# Design review: a minibinder for a protein tyrosine phosphatase

The target was a protein tyrosine phosphatase, an enzyme that removes phosphate from tyrosine residues. The site centred on a loop and the helix following it, alongside an aromatic patch from later in the chain.

Target sequence: MKKILFVCHGNICRSPMAEFVMKDLSRKAGLEEALRIASAATSTEEIGNPVYPPARRKLAEHQISCAGKTARQLRREDYQEYDFLVGMDHANLCNMRRMLGGDPEGKLSLLLDHAGRSGEEIADPWYTGDFEETYRDVLAGCQGLLDQIQGTHHL

Starting binder: GSRRVARELLRAIERELRRAERGESDVEEQIAFLLEAAEEAGAYPGSKLLRQIEEKLREAAEYMEELRTERQKRGIFIRALRRLIRFVEEELR

Structure prediction before any mutation:
Amino acid sequence: MKKILFVCHGNICRSPMAEFVMKDLSRKAGLEEALRIASAATSTEEIGNPVYPPARRKLAEHQISCAGKTARQLRREDYQEYDFLVGMDHANLCNMRRMLGGDPEGKLSLLLDHAGRSGEEIADPWYTGDFEETYRDVLAGCQGLLDQIQGTHHL
Amino acid sequence: GSRRVARELLRAIERELRRAERGESDVEEQIAFLLEAAEEAGAYPGSKLLRQIEEKLREAAEYMEELRTERQKRGIFIRALRRLIRFVEEELR
Repeated sequence: MKKILFVCHGNICRSPMAEFVMKDLSRKAGLEEALRIASAATSTEEIGNPVYPPARRKLAEHQISCAGKTARQLRREDYQEYDFLVGMDHANLCNMRRMLGGDPEGKLSLLLDHAGRSGEEIADPWYTGDFEETYRDVLAGCQGLLDQIQGTHHL
Repeated sequence: GSRRVARELLRAIERELRRAERGESDVEEQIAFLLEAAEEAGAYPGSKLLRQIEEKLREAAEYMEELRTERQKRGIFIRALRRLIRFVEEELR
């Protein structure tokens, strides 16, 4: 069982998109029981709020439901609970490192690190207005992460 | 022209934000007022900025409609306006 936590600032756009895209990919790959997937925020601003409507609509266009998801804050206990803690941009990583007390086991990464686009960020679609671009980047990162998890099985 | 209209709209947004932060107001009435003002400003042809302001206010109104409590609605309103002010200030720089 691998446990994955996606993290962004508010947990209403990018990290919920990643959570539900990854859940969808996991289901299609027959890995639902092998992966535990969730998402959280580095801030308290949106706690309890649902996924932002344009992000929800973008997921729905791709036949992905996010029903029931509400924003929650990243907790210190998440570091020990999850195997991968994946941010969307460098500000996310900076805040995660502070909130988790460091990264001694090397669990932190950017989502696009997993798509062979190391160091690249996923822009906040609130500012860009481009939820399709965000979806494509999230999908690329999630697919890359899934491939990595599947490819690291020992012979 | 359109930059002056955007500055006038920005000042209205700032005033409504301060009212909401003090807790003295009905944020559903405030978002409706701002959206109407943005729609009037958006009639200014060729302004991408004015259309973006209207779009962001419409998205905020939609999000607020999905929330159950006045406190949640006020929180979204305040955060949306703070982000929008920053966005508009950057575009007008």

The 93-residue binder faced the site with helices 3 and 4. Each step altered the template, meaning the best design so far, and was compared with it. Every structure and binding outcome here was computed, not measured.

## 1. Position 62

The first step put isoleucine in place of the binder's Glu62, which lay against the target's Pro53 and formed a salt bridge with its Arg57. Predicted affinity decreased. Isoleucine still touched the proline but could not pair with the arginine, the likely cause.

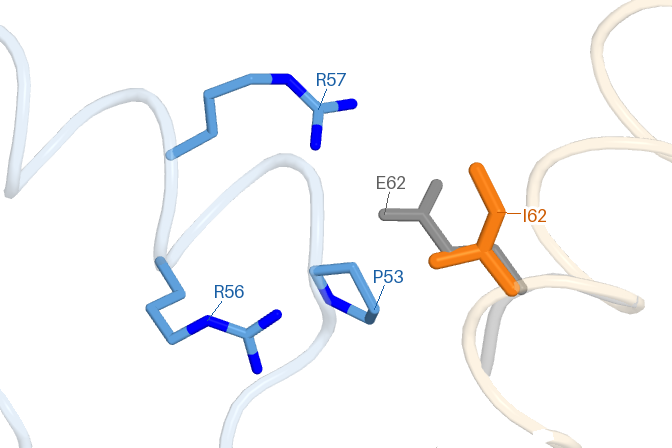
Isoleucine (orange) in place of Glu62 (gray), with the target's Pro53, Arg56 and Arg57 (blue). The close-ups each come from a single predicted structure, whose polar contacts are dashed; the description keeps to bonds found in a majority of the models.

## 2. Positions 59 and 83

Aspartate went in place of Glu59, and lysine in place of Arg83. On the target, Glu59 had hydrogen-bonded to Tyr52 and rested on it and Pro54, while Arg83 had paired with Glu45 and touched Trp126.

The modelled interaction got stronger, and this became the template. Asp59 kept the packing and traded the hydrogen bond for a salt bridge with Arg57. Lys83 lacked the Glu45 pairing in this model but lay against both Trp126 and Tyr127. Either change, or both, could have helped.

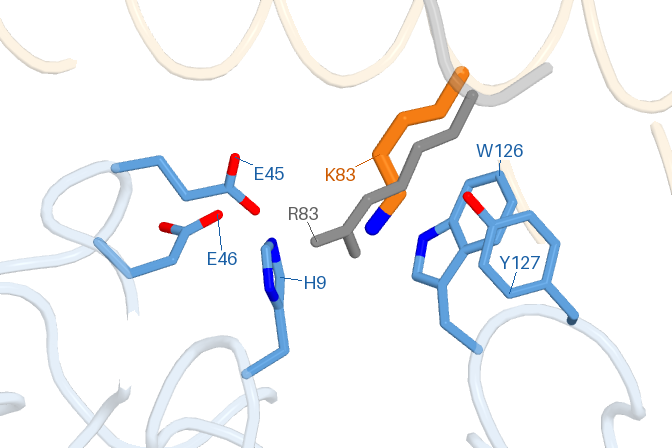
Lysine in place of Arg83, with the target's His9, Glu45, Glu46, Trp126 and Tyr127.

## 3. Positions 62 and 66

This step put leucine in place of Glu62 and alanine in place of Glu66. Both glutamates paired with the target's Arg56, and Glu62 also met Arg57 and Pro53. Predicted affinity fell sharply. Leu62 kept only the proline contact, and Ala66 made no lasting one. Removing acids from beside the arginines probably explained the loss.

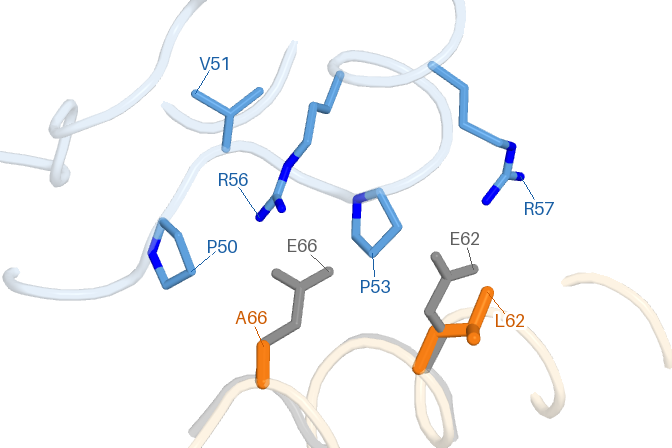
Leucine and alanine in place of Glu62 and Glu66, with the target's Pro50, Val51, Pro53, Arg56 and Arg57.

## 4. Position 79

Isoleucine was tried in place of Arg79, which packed against the target's Glu45, hydrogen-bonded to its backbone and formed a salt bridge with Glu46. Predicted affinity increased, and the change was carried forward.

Ile79 retained only the packing, so the contacts did not explain the gain. Possibly a compact side chain covered Glu45 without the cost of immobilizing and desolvating an arginine.

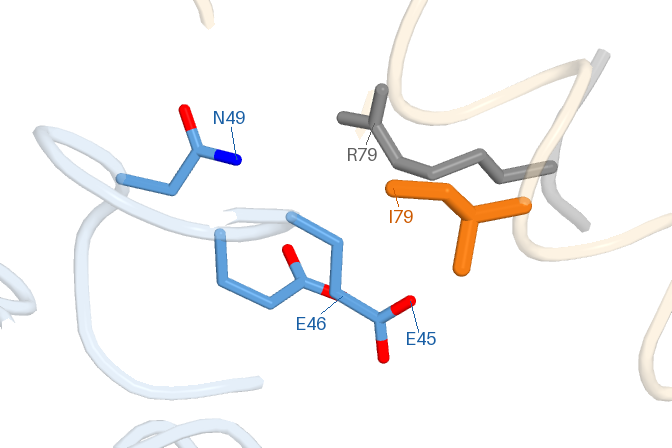
Isoleucine in place of Arg79, with the target's Glu45, Glu46 and Asn49.

## 5. Positions 59 and 79

Leucine went in place of Asp59, which met the target's Tyr52, Pro54 and Arg57, and phenylalanine in place of Ile79, which touched its Glu45. The modelled interaction got much weaker.

Leu59 kept the packing but lost the Arg57 salt bridge, Phe79 spread onto Glu46, and the binder's Glu62 let go of Arg56. Lost charge pairing or excess bulk could have been responsible.

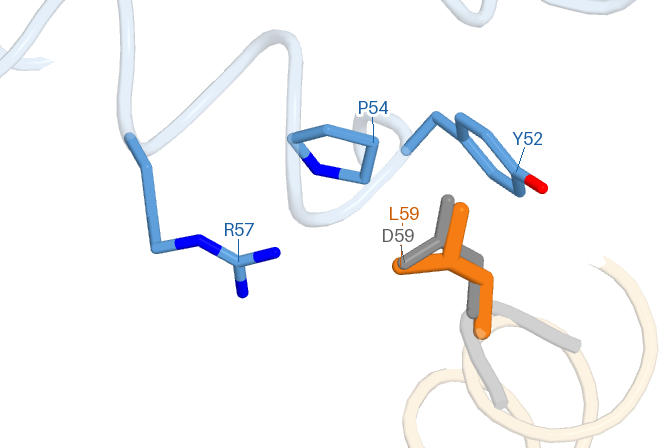
Leucine in place of Asp59, with the target's Tyr52, Pro54 and Arg57.

## 6. Position 67

In the loop after helix 3, phenylalanine was placed instead of Leu67, which rested on the target's Pro50. Predicted affinity stayed about the same, and the template kept leucine. The ring also reached Asn49, but the binder's Glu62 lost Arg56 and its Tyr63 lost Ile12, perhaps cancelling any benefit.

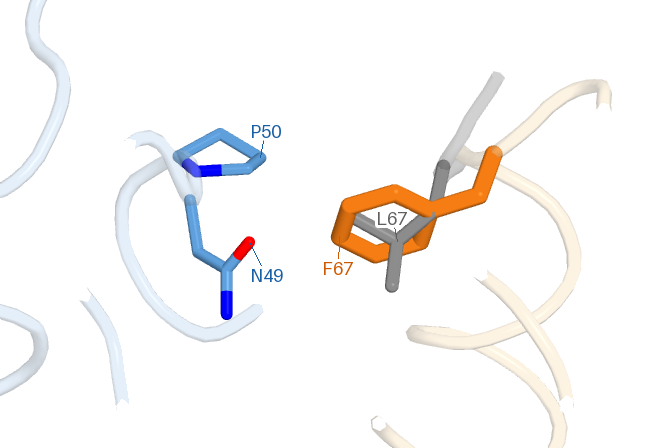
Phenylalanine in place of Leu67, with the target's Asn49 and Pro50.

## 7. Position 62

Leucine in place of Glu62 was now tested alone, at the residue contacting the target's Pro53, Arg56 and Arg57. The modelled interaction weakened. Leucine merely grazed Pro53 and Arg57. As in step 1, a hydrocarbon seemed a poor substitute for a carboxylate here.

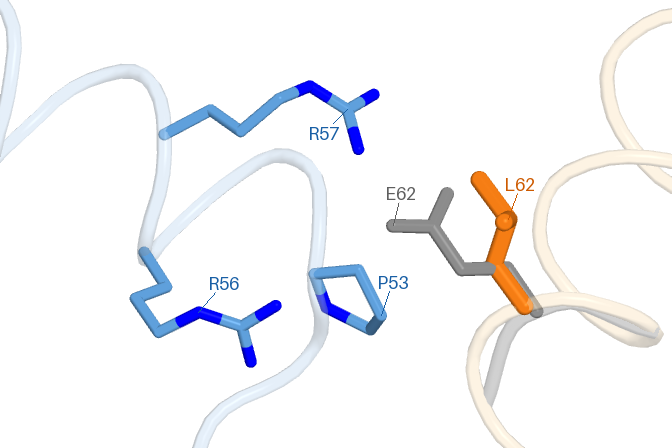
Leucine in place of Glu62, with the target's Pro53, Arg56 and Arg57.

## 8. Positions 67 and 76

Serine in place of Leu67 was combined with tyrosine in place of Ile76. The old residues had rested on the target's Pro50 and Asn49, respectively. A large decrease in predicted affinity followed.

Tyr76 kept the Asn49 contact and added a hydrogen bond to it, while Ser67 had no stable partner. Uncovering Pro50 was a plausible cause, though the tyrosine could also have contributed.

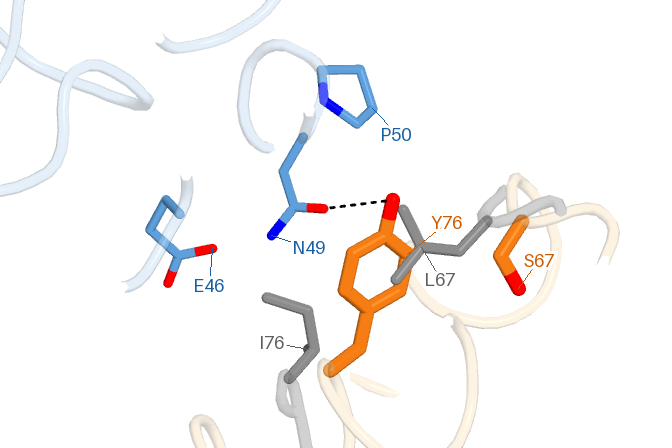
Tyrosine and serine in place of Ile76 and Leu67, with the target's Glu46, Asn49 and Pro50.

## 9. Position 83

This step put asparagine in place of Lys83, which lay along the target's Trp126 and Tyr127. The modelled interaction became far weaker. Asn83 reached only Trp126, and the binder's Glu62 lost its Arg56 pairing. Lysine's length and positive charge probably suited aromatic rings with acids nearby better than a short, neutral amide did.

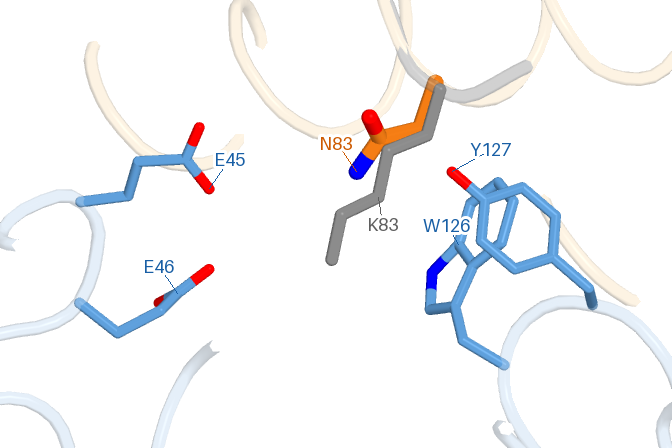
Asparagine in place of Lys83, with the target's Glu45, Glu46, Trp126 and Tyr127.

## 10. Position 63

Arginine went in place of Tyr63, which nestled among the target's Ile12, Pro50, Tyr52 and Pro53 and hydrogen-bonded to the Pro50 backbone. Predicted affinity dropped steeply. The variant could not be placed reliably, leaving its contacts unknown. A flexible, charged chain presumably fitted this largely nonpolar surface worse than tyrosine's ring.

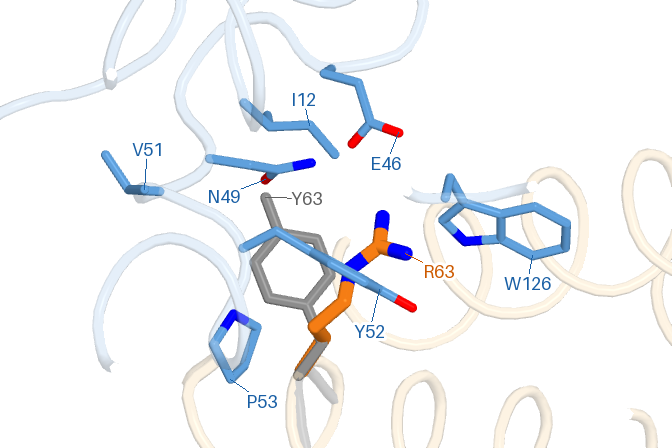
Arginine in place of Tyr63, laid onto the template's pose, with the target's Ile12, Glu46, Asn49, Val51, Tyr52, Pro53 and Trp126.

## 11. Position 72

Methionine was tried in place of Gln72, which only brushed the target's Gly48 and Asn49. The modelled interaction was essentially unchanged, and glutamine stayed. Methionine touched the same residues just as lightly, suggesting a peripheral position.

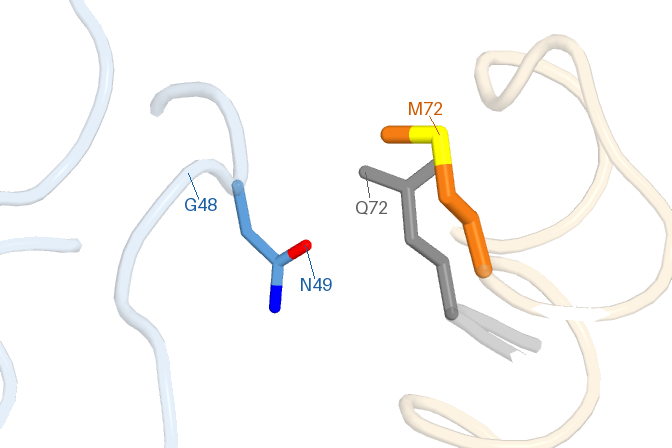
Methionine in place of Gln72, with the target's Gly48 and Asn49.

## 12. Positions 76 and 83

The changes were asparagine in place of Ile76, which touched the target's Asn49, and valine in place of Lys83, which touched its Trp126 and Tyr127. Predicted affinity decreased greatly.

Asn76 hydrogen-bonded to Glu46 instead, the binder's Gln72 gained a hydrogen bond to Asn49, and Val83 still met both rings. These contacts did not account for the decline. Losing lysine's charge would fit step 9, but neither change was isolated.

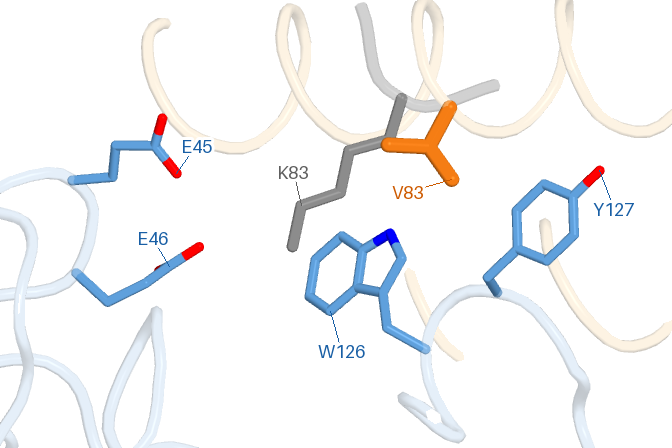
Valine in place of Lys83, with the target's Glu45, Glu46, Trp126 and Tyr127.

## 13. Positions 62 and 83

Aspartate in place of Glu62 came with tyrosine in place of Lys83. On the target, the glutamate had engaged Pro53, Arg56 and Arg57, and the lysine Trp126 and Tyr127. The modelled interaction weakened drastically, and no trustworthy binding arrangement emerged. The shorter acid may have fallen short of the arginines, or the bulky, uncharged tyrosine may have fitted poorly.

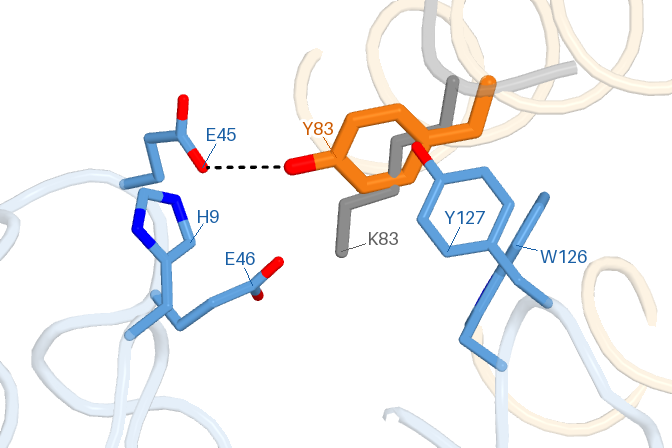
Tyrosine in place of Lys83, with the target's His9, Glu45, Glu46, Trp126 and Tyr127.

## 14. Positions 63 and 79

Histidine went in place of Tyr63, which contacted the target's Ile12, Pro50, Tyr52 and Pro53, and arginine returned in place of Ile79, beside its Glu45. Predicted affinity was much lower.

His63 preserved tyrosine's contacts except Ile12, and Arg79 regained its bond to the Glu45 backbone. Elsewhere, the binder's Glu66 met Pro50 and its Phe87 met Trp126, while its Lys56 lost a hydrogen bond to the Tyr127 backbone. Step 4 had already disfavored Arg79, and the smaller ring at 63 may have added to the cost.

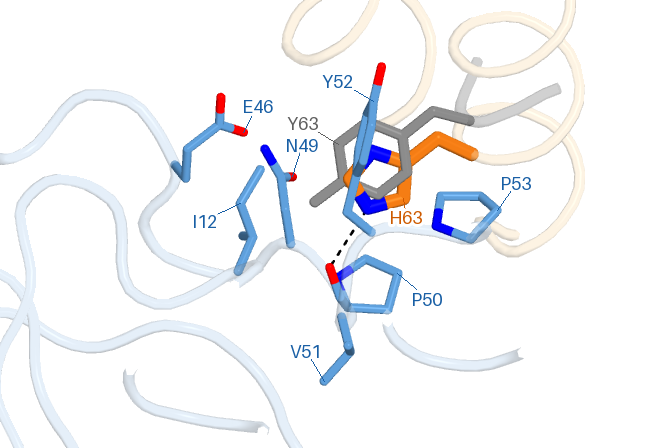
Histidine in place of Tyr63, with the target's Ile12, Glu46, Asn49, Pro50, Val51, Tyr52 and Pro53.

## 15. Position 56

This step put methionine in place of the binder's Lys56, which leaned on the target's Trp126 and hydrogen-bonded to the backbone of Trp126 and Tyr127. The modelled interaction got far weaker. Met56 only skimmed Tyr52 and Trp126, and the binder's Phe87 lost Tyr127. Methionine has similar reach but no amino group, so the missing hydrogen bonds were the likely cause.

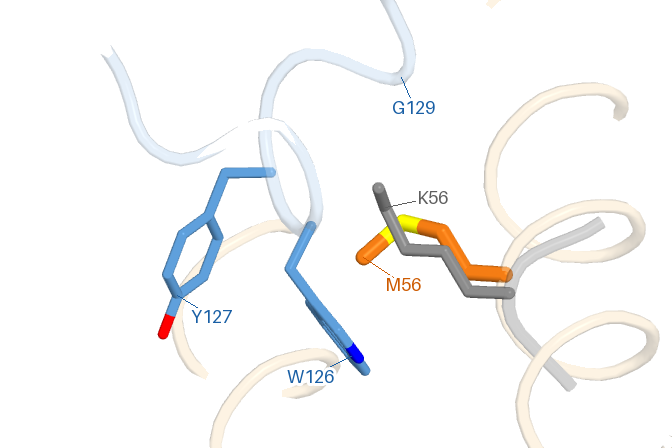
Methionine in place of Lys56, with the target's Trp126, Tyr127 and Gly129.

## 16. Position 76

Glutamine was tried in place of Ile76, which rested against the target's Asn49. Predicted affinity increased, and this became the template. Gln76 made only glancing contact with Glu46, Asn49 and Tyr52, which left the gain unexplained. A flexible amide may simply have suited this polar edge.

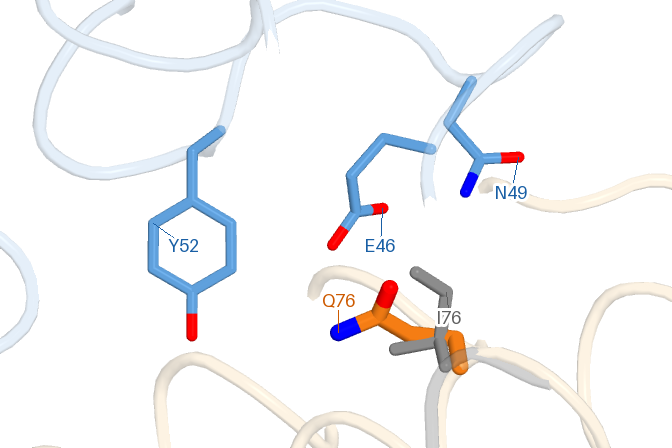
Glutamine in place of Ile76, with the target's Glu46, Asn49 and Tyr52.

## The resulting design

The best design came from step 16 and carried Asp59, Gln76, Ile79 and Lys83. Its predicted affinity was far above the starting binder's, and its interface was modelled with confidence, including a salt bridge from Lys83 to the target's Glu45.

Final binder: GSRRVARELLRAIERELRRAERGESDVEEQIAFLLEAAEEAGAYPGSKLLRQIEEKLRDAAEYMEELRTERQKRGQFIIALRKLIRFVEEELR

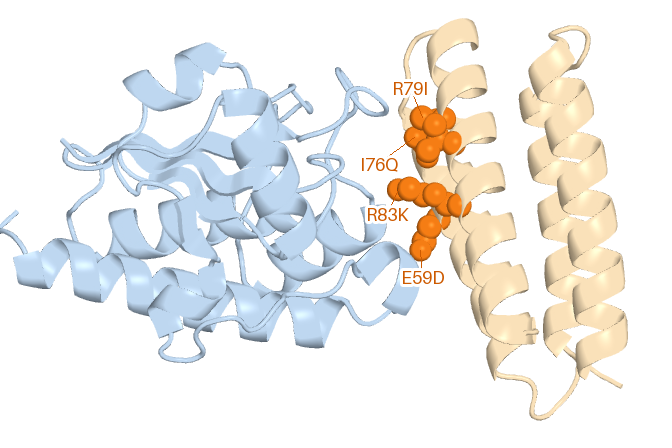
The final complex, with the target pale blue, the binder pale orange and side chains that differ from the start as orange spheres.

## What the predictions favored

The predictions favored tyrosine at binder position 63, against the target's Ile12, Pro50, Tyr52 and Pro53, with leucine or phenylalanine at 67 covering Pro50. The target's Arg56 and Arg57 were best met by acids at 59, 62 and 66, although only 62 was tested alone. Its Trp126 and Tyr127 called for lysine at binder position 56 to bond with their backbone, and lysine at 83 to lie along their rings.

Near the target's Glu45 and Asn49, isoleucine at 79 and glutamine at 76 were preferred, while 72 tolerated glutamine or methionine. The predictions argued against isoleucine or leucine at 62, arginine at 63 or 79, and uncharged replacements for either lysine. Added hydrogen bonds or broader packing were not, by themselves, a sign of higher predicted affinity.